Scientist: The target is 4a-hydroxytetrahydrobiopterin dehydratase from Aliicoccus persicus, with this sequence: MSVMEQVKKLEDKDWVLKNDDLIVKKFTFENHLDGANFAKKVSVYAEAVIHHPEIRIGYKEVTVGWRTYSEDGLTEKDVAGAKATDRLFKVMF

The starting minibinder is: GRTLEAVFDEENGKEVVEFRITGPDIRVSYKFFISDADSDDDDYITRAEIPILYEALRDRYLNQ

Predicted complex (target, then binder):
Amino acid sequence: MSVMEQVKKLEDKDWVLKNDDLIVKKFTFENHLDGANFAKKVSVYAEAVIHHPEIRIGYKEVTVGWRTYSEDGLTEKDVAGAKATDRLFKVMF
Amino acid sequence: GRTLEAVFDEENGKEVVEFRITGPDIRVSYKFFISDADSDDDDYITRAEIPILYEALRDRYLNQ
């Protein structure tokens, strides 16, 4: 299954494709600290696999964006990151 | 009190891990197939995710 076919499945899970090179999703939380803790655990995953997302922490929400700057377009690492992000959210909350 | 166990097994030739949280007031589990290659959603995780998910579950159900 190609990267773009997998991205289409991620869109069914509220990931949004931007410019064919970035997938983003916004997560909401009951309190601000839960969002910060979620962002930290996503970062722990990123360090373990040496592939890092953009993370924006707003009030009671976190936006996570995966892309691969060294490539023209999304890679398997971006798809894996998005899936890991969703699974982490599911087990935390 | 509560315990968290990661139980590794095999189902239909595929490796699985089940995270079991048990205690006087709780009985919850999360089961995933383990695949380091491309995977379908929902039931698959990579090995890199296992310690992160374990710690997240420990924090959610055991640590306060």

Colleague: All structures and binding effects here are computed predictions, and none has been measured.

Scientist: What does F8L/Y30L/L53F/R60Y do to the binder?

Colleague: It is predicted to be severely damaging, leaving no reliable binding mode. In the template, the best design so far, strand residue Tyr30 and helix residue Leu53 rest against the target's Val91, with Leu53 also reaching Leu88. Arg60, further along that helix, hydrogen-bonds to the backbone of the target's Lys90, Val91 and Phe93. Binder Phe8 has no consistent contact. No single substitution can be blamed.

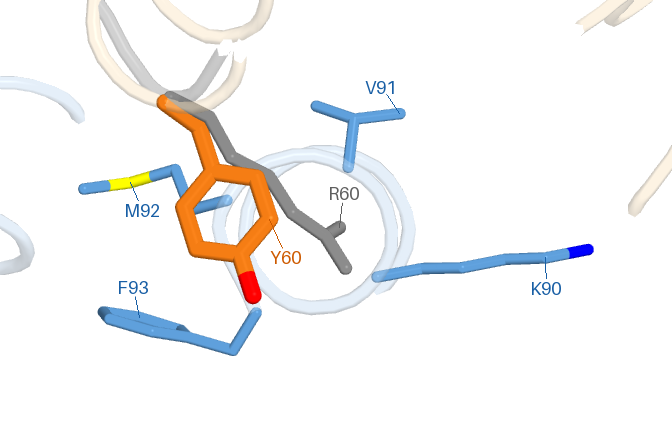
R60Y overlaid on the template's pose near the target's Lys90, Val91, Met92 and Phe93, with the old side chain gray, the new one orange and target residues blue. Each close-up shows one of several predicted models, with close polar atoms joined by dashes; some don't hold up in repeat predictions, and the text doesn't count them.

Scientist: What about Y44R/I45M/E55K/R60K?

Colleague: That is predicted to be damaging. The new loop residues keep their contacts with the target's Arg87, and helix position 55 still only grazes its Lys41. Binder Lys60 touches the target's Met92 but lacks arginine's hydrogen bonds, and salt bridges to the target's Lys9 and Lys83 disappear. Extra positive charge may also suit this lysine-rich surface poorly.

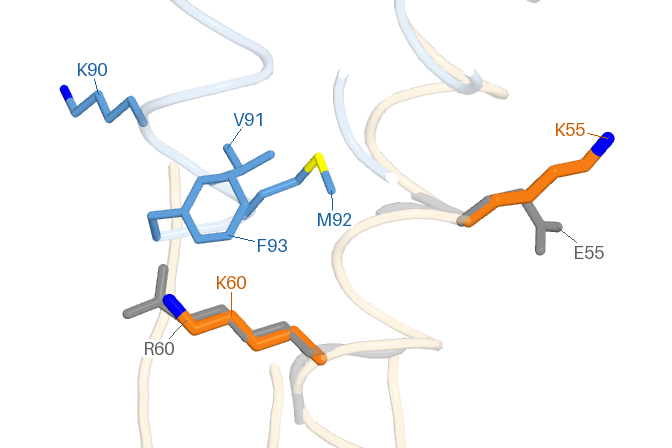
R60K and E55K, with the target's Lys90 through Phe93.

Scientist: And R60Y alone?

Colleague: Even alone, it is predicted to be very damaging, with no dependable pose. Binder Arg60 both hydrogen-bonds to the target's C-terminal backbone and lies against its Met92 and Phe93. Tyrosine probably cannot replace a flexible, positive side chain with several hydrogen-bond donors.

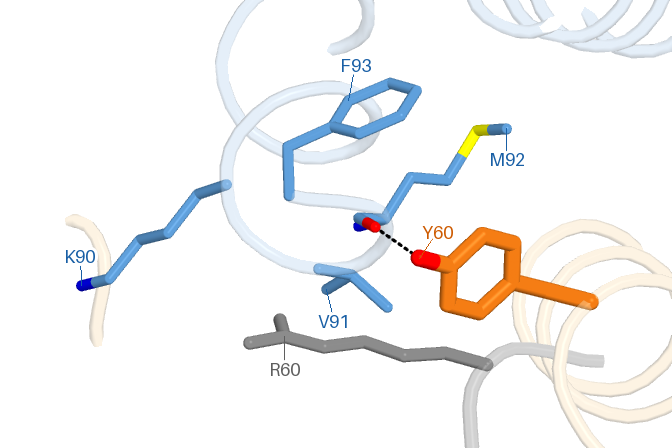
R60Y beside the target's Lys90 through Phe93.

Scientist: How does D42F/L53F/D59P/R60E fare?

Colleague: The predicted damage is severe, and the placement becomes uncertain. Binder Asp42, in the loop, and Asp59, in the helix, formed salt bridges with the target's Lys13 and Lys41. Both charges go, position 60 reverses its charge, position 53 grows, and proline may distort the helix.

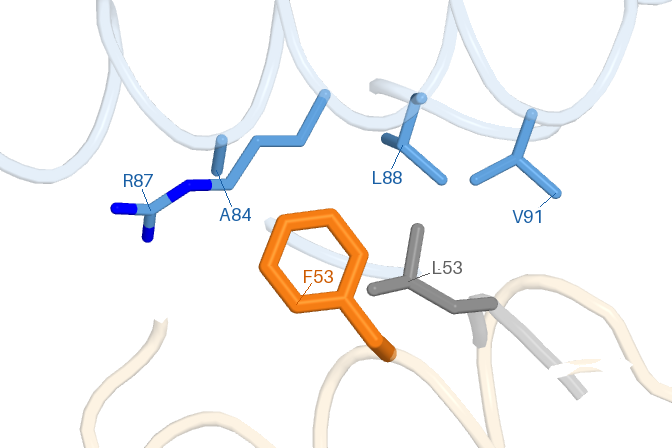
L53F with the target's Ala84, Arg87, Leu88 and Val91.

Scientist: What happens with D38S/D40E/E49F/A56E?

Colleague: This design is predicted to be heavily damaging, with no credible complex. The binder's loop residues Asp38 and Asp40 paired with the target's Lys83 and Lys9, and helix residue Ala56 touched its Lys41. Binder Glu49 lay against the target's Tyr45 and Ala84 while pairing with Arg87. Phenylalanine cannot form that salt bridge, which may contribute.

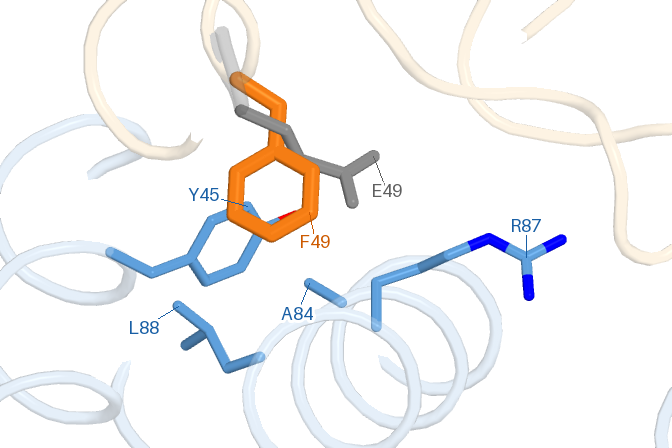
E49F among the target's Tyr45, Ala84, Arg87 and Leu88.

Scientist: And Y30M/I45Y/E49D/R60G?

Colleague: Strongly damaging is the prediction, without a trustworthy pose. Glycine removes the binder's Arg60 side chain altogether, a plausible cause. However, the side chains at 45 and 49, which met the target's Arg87, also change, as does Tyr30 on its Val91.

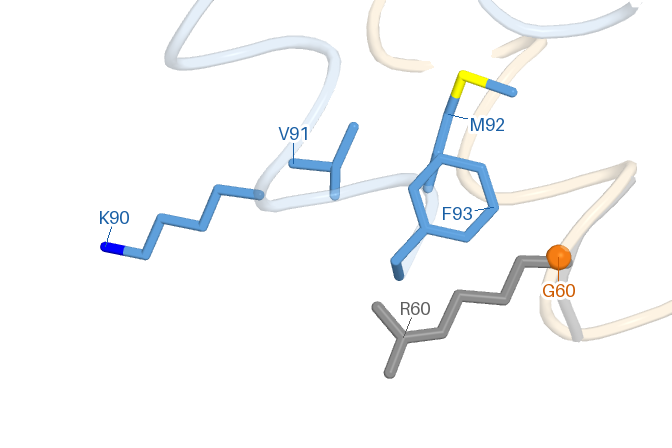
R60G superimposed on the template's pose, near the target's Lys90 through Phe93.

Scientist: What does L53Q do?

Colleague: It is predicted to be damaging. Binder Gln53 still touches the target's Val91 and gains a hydrogen bond to its Arg87 backbone, but loses Leu88. Binder Ile45 also comes away from Arg87. The new bond apparently does not repay placing a polar amide on a hydrophobic patch.

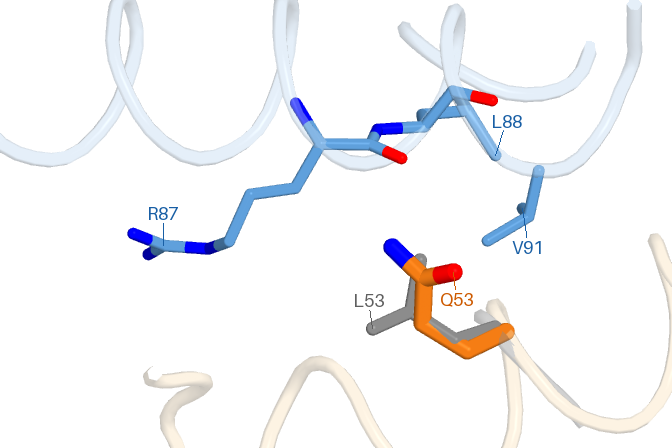
L53Q facing the target's Arg87, Leu88 and Val91.

Scientist: What about D40N/I52Q/D59G/R60Q?

Colleague: The set is predicted to be highly damaging, and no convincing pose remains. It removes the charges that paired with the target's Lys9 and Lys41, and replaces binder Arg60. It also makes helix position 52 polar, where isoleucine lay against the target's Val44 and Tyr45. Any of these could matter.

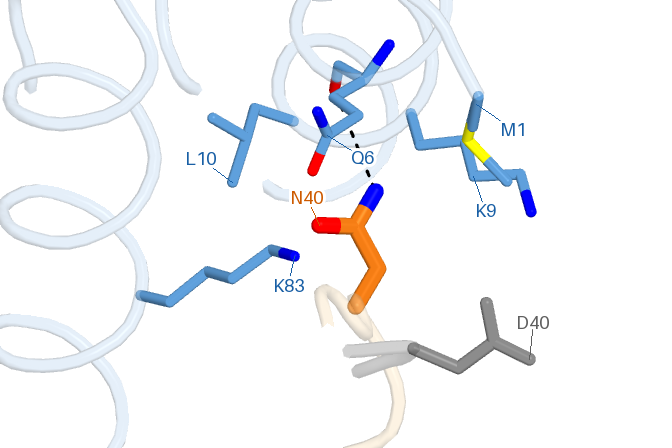
D40N near the target's Gln6, Lys9 and Lys83.

Scientist: And L57M?

Colleague: This substitution is predicted to be tolerated, with essentially no change. From the binder's helix, methionine meets the target's Val91 just as leucine did, so either hydrophobic side chain seems adequate.

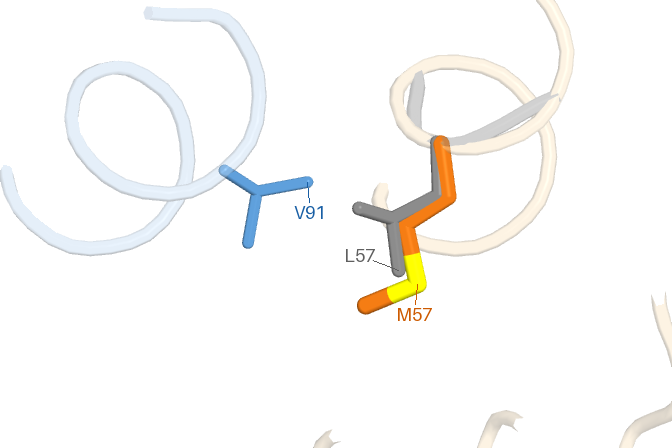
L57M against the target's Val91.

Scientist: How about D38E/A48K/D59E/R60A?

Colleague: It is predicted to be severely damaging, with the binder's position unresolved. The acids that paired with the target's Lys83 and Lys41 lengthen but keep their charge, and binder Ala48, in the helix, only brushed the target's Val49. Losing binder Arg60 is the likeliest cause, though it is not isolated here.

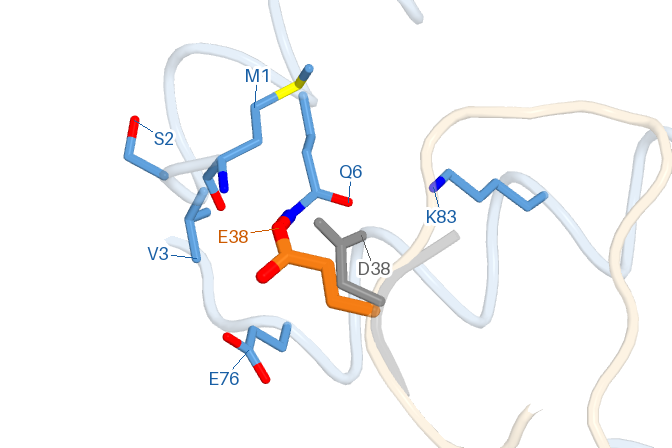
D38E near the target's Gln6, Glu76 and Lys83.

Scientist: What comes of D41L?

Colleague: It is predicted to be tolerated, level with the template. Neither side chain at this binder loop position makes a lasting contact. The salt bridge from binder Asp38 to the target's Lys83 disappears, which suggests that pairing is dispensable.

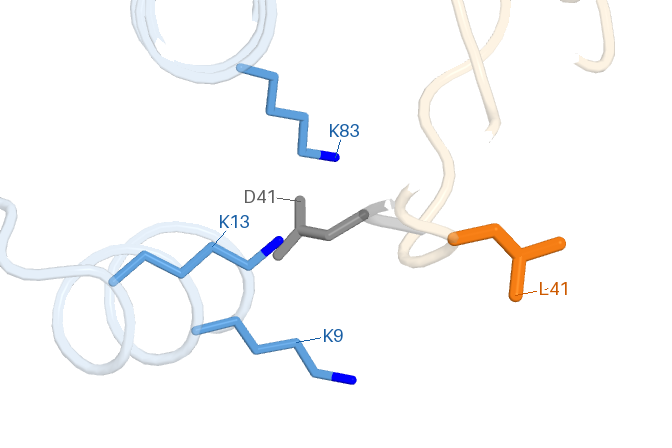
D41L with the target's Lys9, Lys13 and Lys83.

Scientist: And Y30A/S39Q/D40N/L53F?

Colleague: The prediction is very damaging, with no reliable pose despite an intact binder Arg60. Binder Tyr30 loses the ring that touched the target's Val91, and phenylalanine may crowd that same patch. In the loop, Asp40 loses its charge, and Ser39, which had a backbone hydrogen bond with the target's Lys83, grows. Their effects cannot be separated.

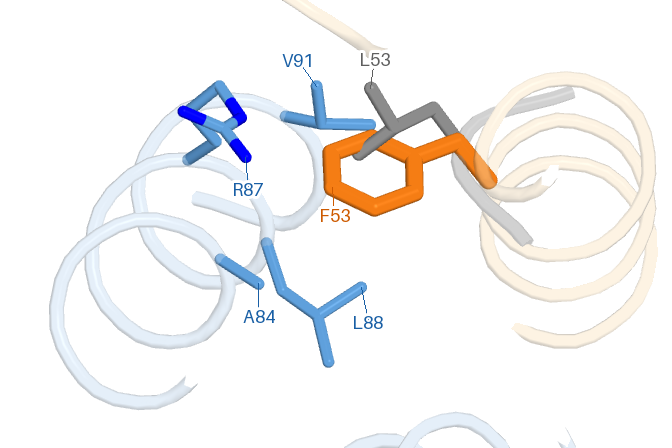
L53F beside the target's Ala84, Arg87, Leu88 and Val91.

Scientist: What about S39L/E49H/I52K/R60L?

Colleague: Together they are predicted to be greatly damaging, and no clear binding mode emerges. Besides altering loop position 39, the design removes the acid facing the target's Arg87 and puts a charge where isoleucine met its Val44. Leucine at 60 cannot supply arginine's side-chain hydrogen bonds either.

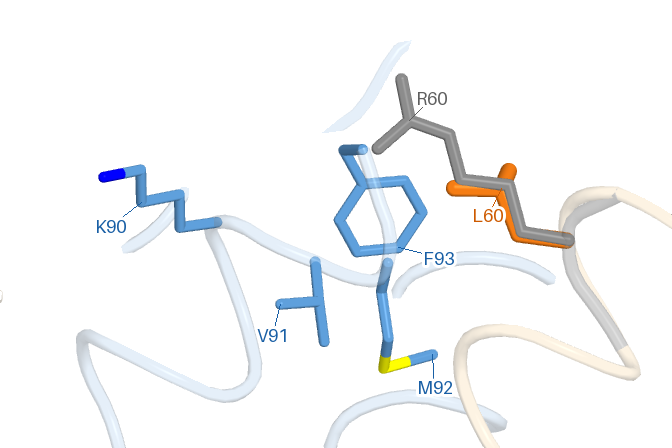
R60L laid over the template's pose, by the target's Lys90 through Phe93.

Scientist: How does F32M/D42E/E49D/I52S compare?

Colleague: It is predicted to be damaging. Binder Asp49 keeps the salt bridge with the target's Arg87 but loses Ala84, and Glu42 pairs with the target's Lys90 instead of Lys13. Strand position 32 remains marginal. Binder Ser52 still reaches the target's Val44 and Tyr45, and adds Leu88, but a small polar residue may cover them poorly. Binder Arg60 also loses its bond to Lys90.

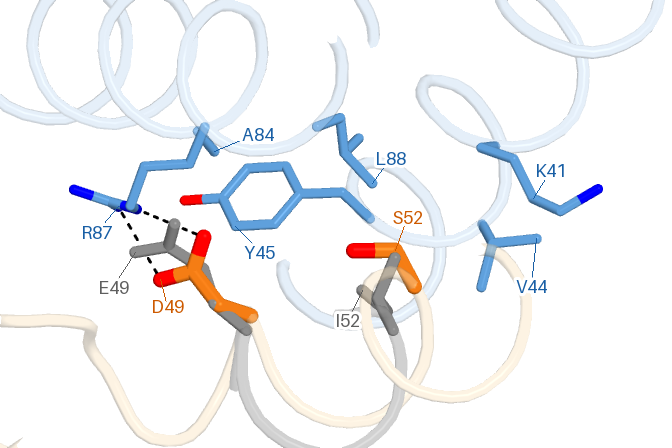
I52S and E49D with the target's Val44, Tyr45, Ala84, Arg87 and Leu88.

Scientist: And D38I?

Colleague: That is predicted to be advantageous, and it becomes the template. Binder Asp38 hydrogen-bonded to the target's Gln6 and paired with Lys83, but sat near the negative Glu76. Isoleucine gives up those polar bonds and nestles against Gln6 and Glu76, so relieved repulsion and added packing probably outweigh the loss. Binder Ile52 also shifts from the target's Tyr45 toward Lys41.

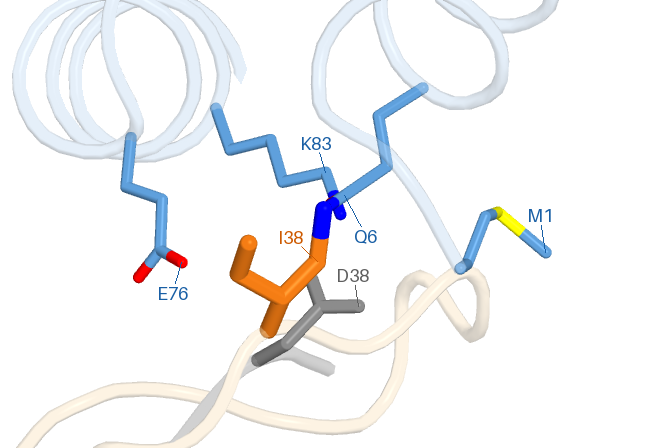
D38I with the target's Met1, Gln6, Glu76 and Lys83.

Scientist: What does F33Y do to this template?

Colleague: It is predicted to be tolerated, making no real difference. This binder strand position has no regular target contact with or without the hydroxyl.

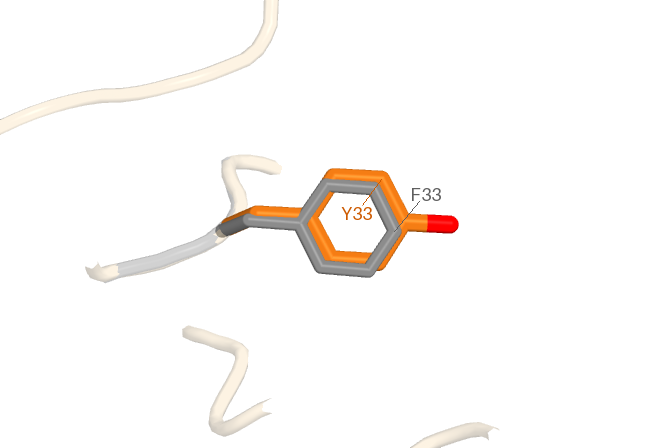
F33Y, with no target residue near enough to be drawn.

Scientist: And I45L/A56T/L57K/D59N?

Colleague: Predicted binding suffers severe damage, and the pose becomes unreliable. Binder Lys57 brings a charge to where leucine met the target's Val91. Positions 56 and 59 both faced the target's Lys41, and now one is bulkier and the other neutral. These seem likelier causes than the conservative swap at 45, beside the target's Arg87.

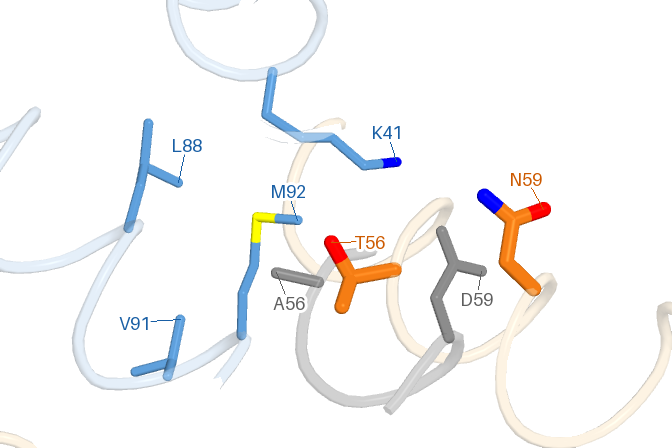
A56T and D59N near the target's Lys41, Leu88, Val91 and Met92.

Scientist: What about R2K/S35G/I52V/Y61F?

Colleague: The combination is predicted to be advantageous and is carried forward. Binder Val52 keeps isoleucine's contacts with the target's Lys41, Val44 and Leu88. Loop positions 2 and 35 and helix position 61 have no persistent contact before or after. Nearby in the loop, binder Ala37 now touches the target's Ala80 and makes backbone hydrogen bonds with Gln6 and Lys83, while positions 38 to 40 lose some contacts. Glycine may let the loop settle differently, but no substitution can be credited alone.

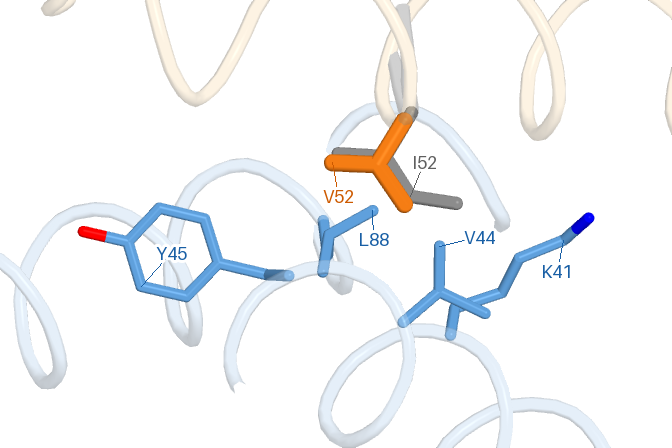
I52V with the target's Lys41, Val44, Tyr45 and Leu88.

Scientist: Which design is best overall?

Colleague: The one carrying R2K/S35G/D38I/I52V/Y61F, which has a confidently modelled interface and is predicted to bind far better than the start: GKTLEAVFDEENGKEVVEFRITGPDIRVSYKFFIGDAISDDDDYITRAEIPVLYEALRDRFLNQ

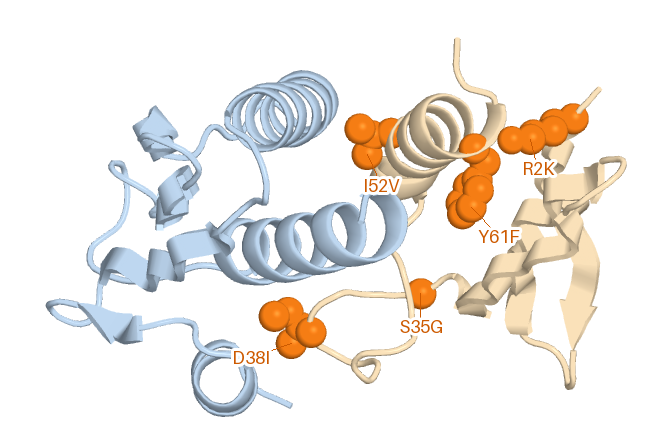
The final complex, with the target pale blue, the binder pale orange and the side chains that differ from the start as orange spheres.

Scientist: So what does this target want from a binder?

Colleague: The predictions favor hydrophobic side chains over the target's Val44, Leu88 and Val91: valine or isoleucine at binder position 52, leucine at 53, and leucine or methionine at 57, with Tyr30 alongside. They favor arginine at 60 for the target's C-terminal backbone, and isoleucine over aspartate at 38, near its Glu76.

The best design also keeps acids at 42, 49 and 59, facing the target's Lys13 and Lys83, Arg87, and Lys41 respectively, though none was changed alone. Backbone hydrogen bonds tie the binder's loop to the target's Gln6, Lys83 and Arg87. The predictions argue against replacing Arg60 or making position 53 polar and, less directly, against phenylalanine at 53 or polar residues at 52 and 57.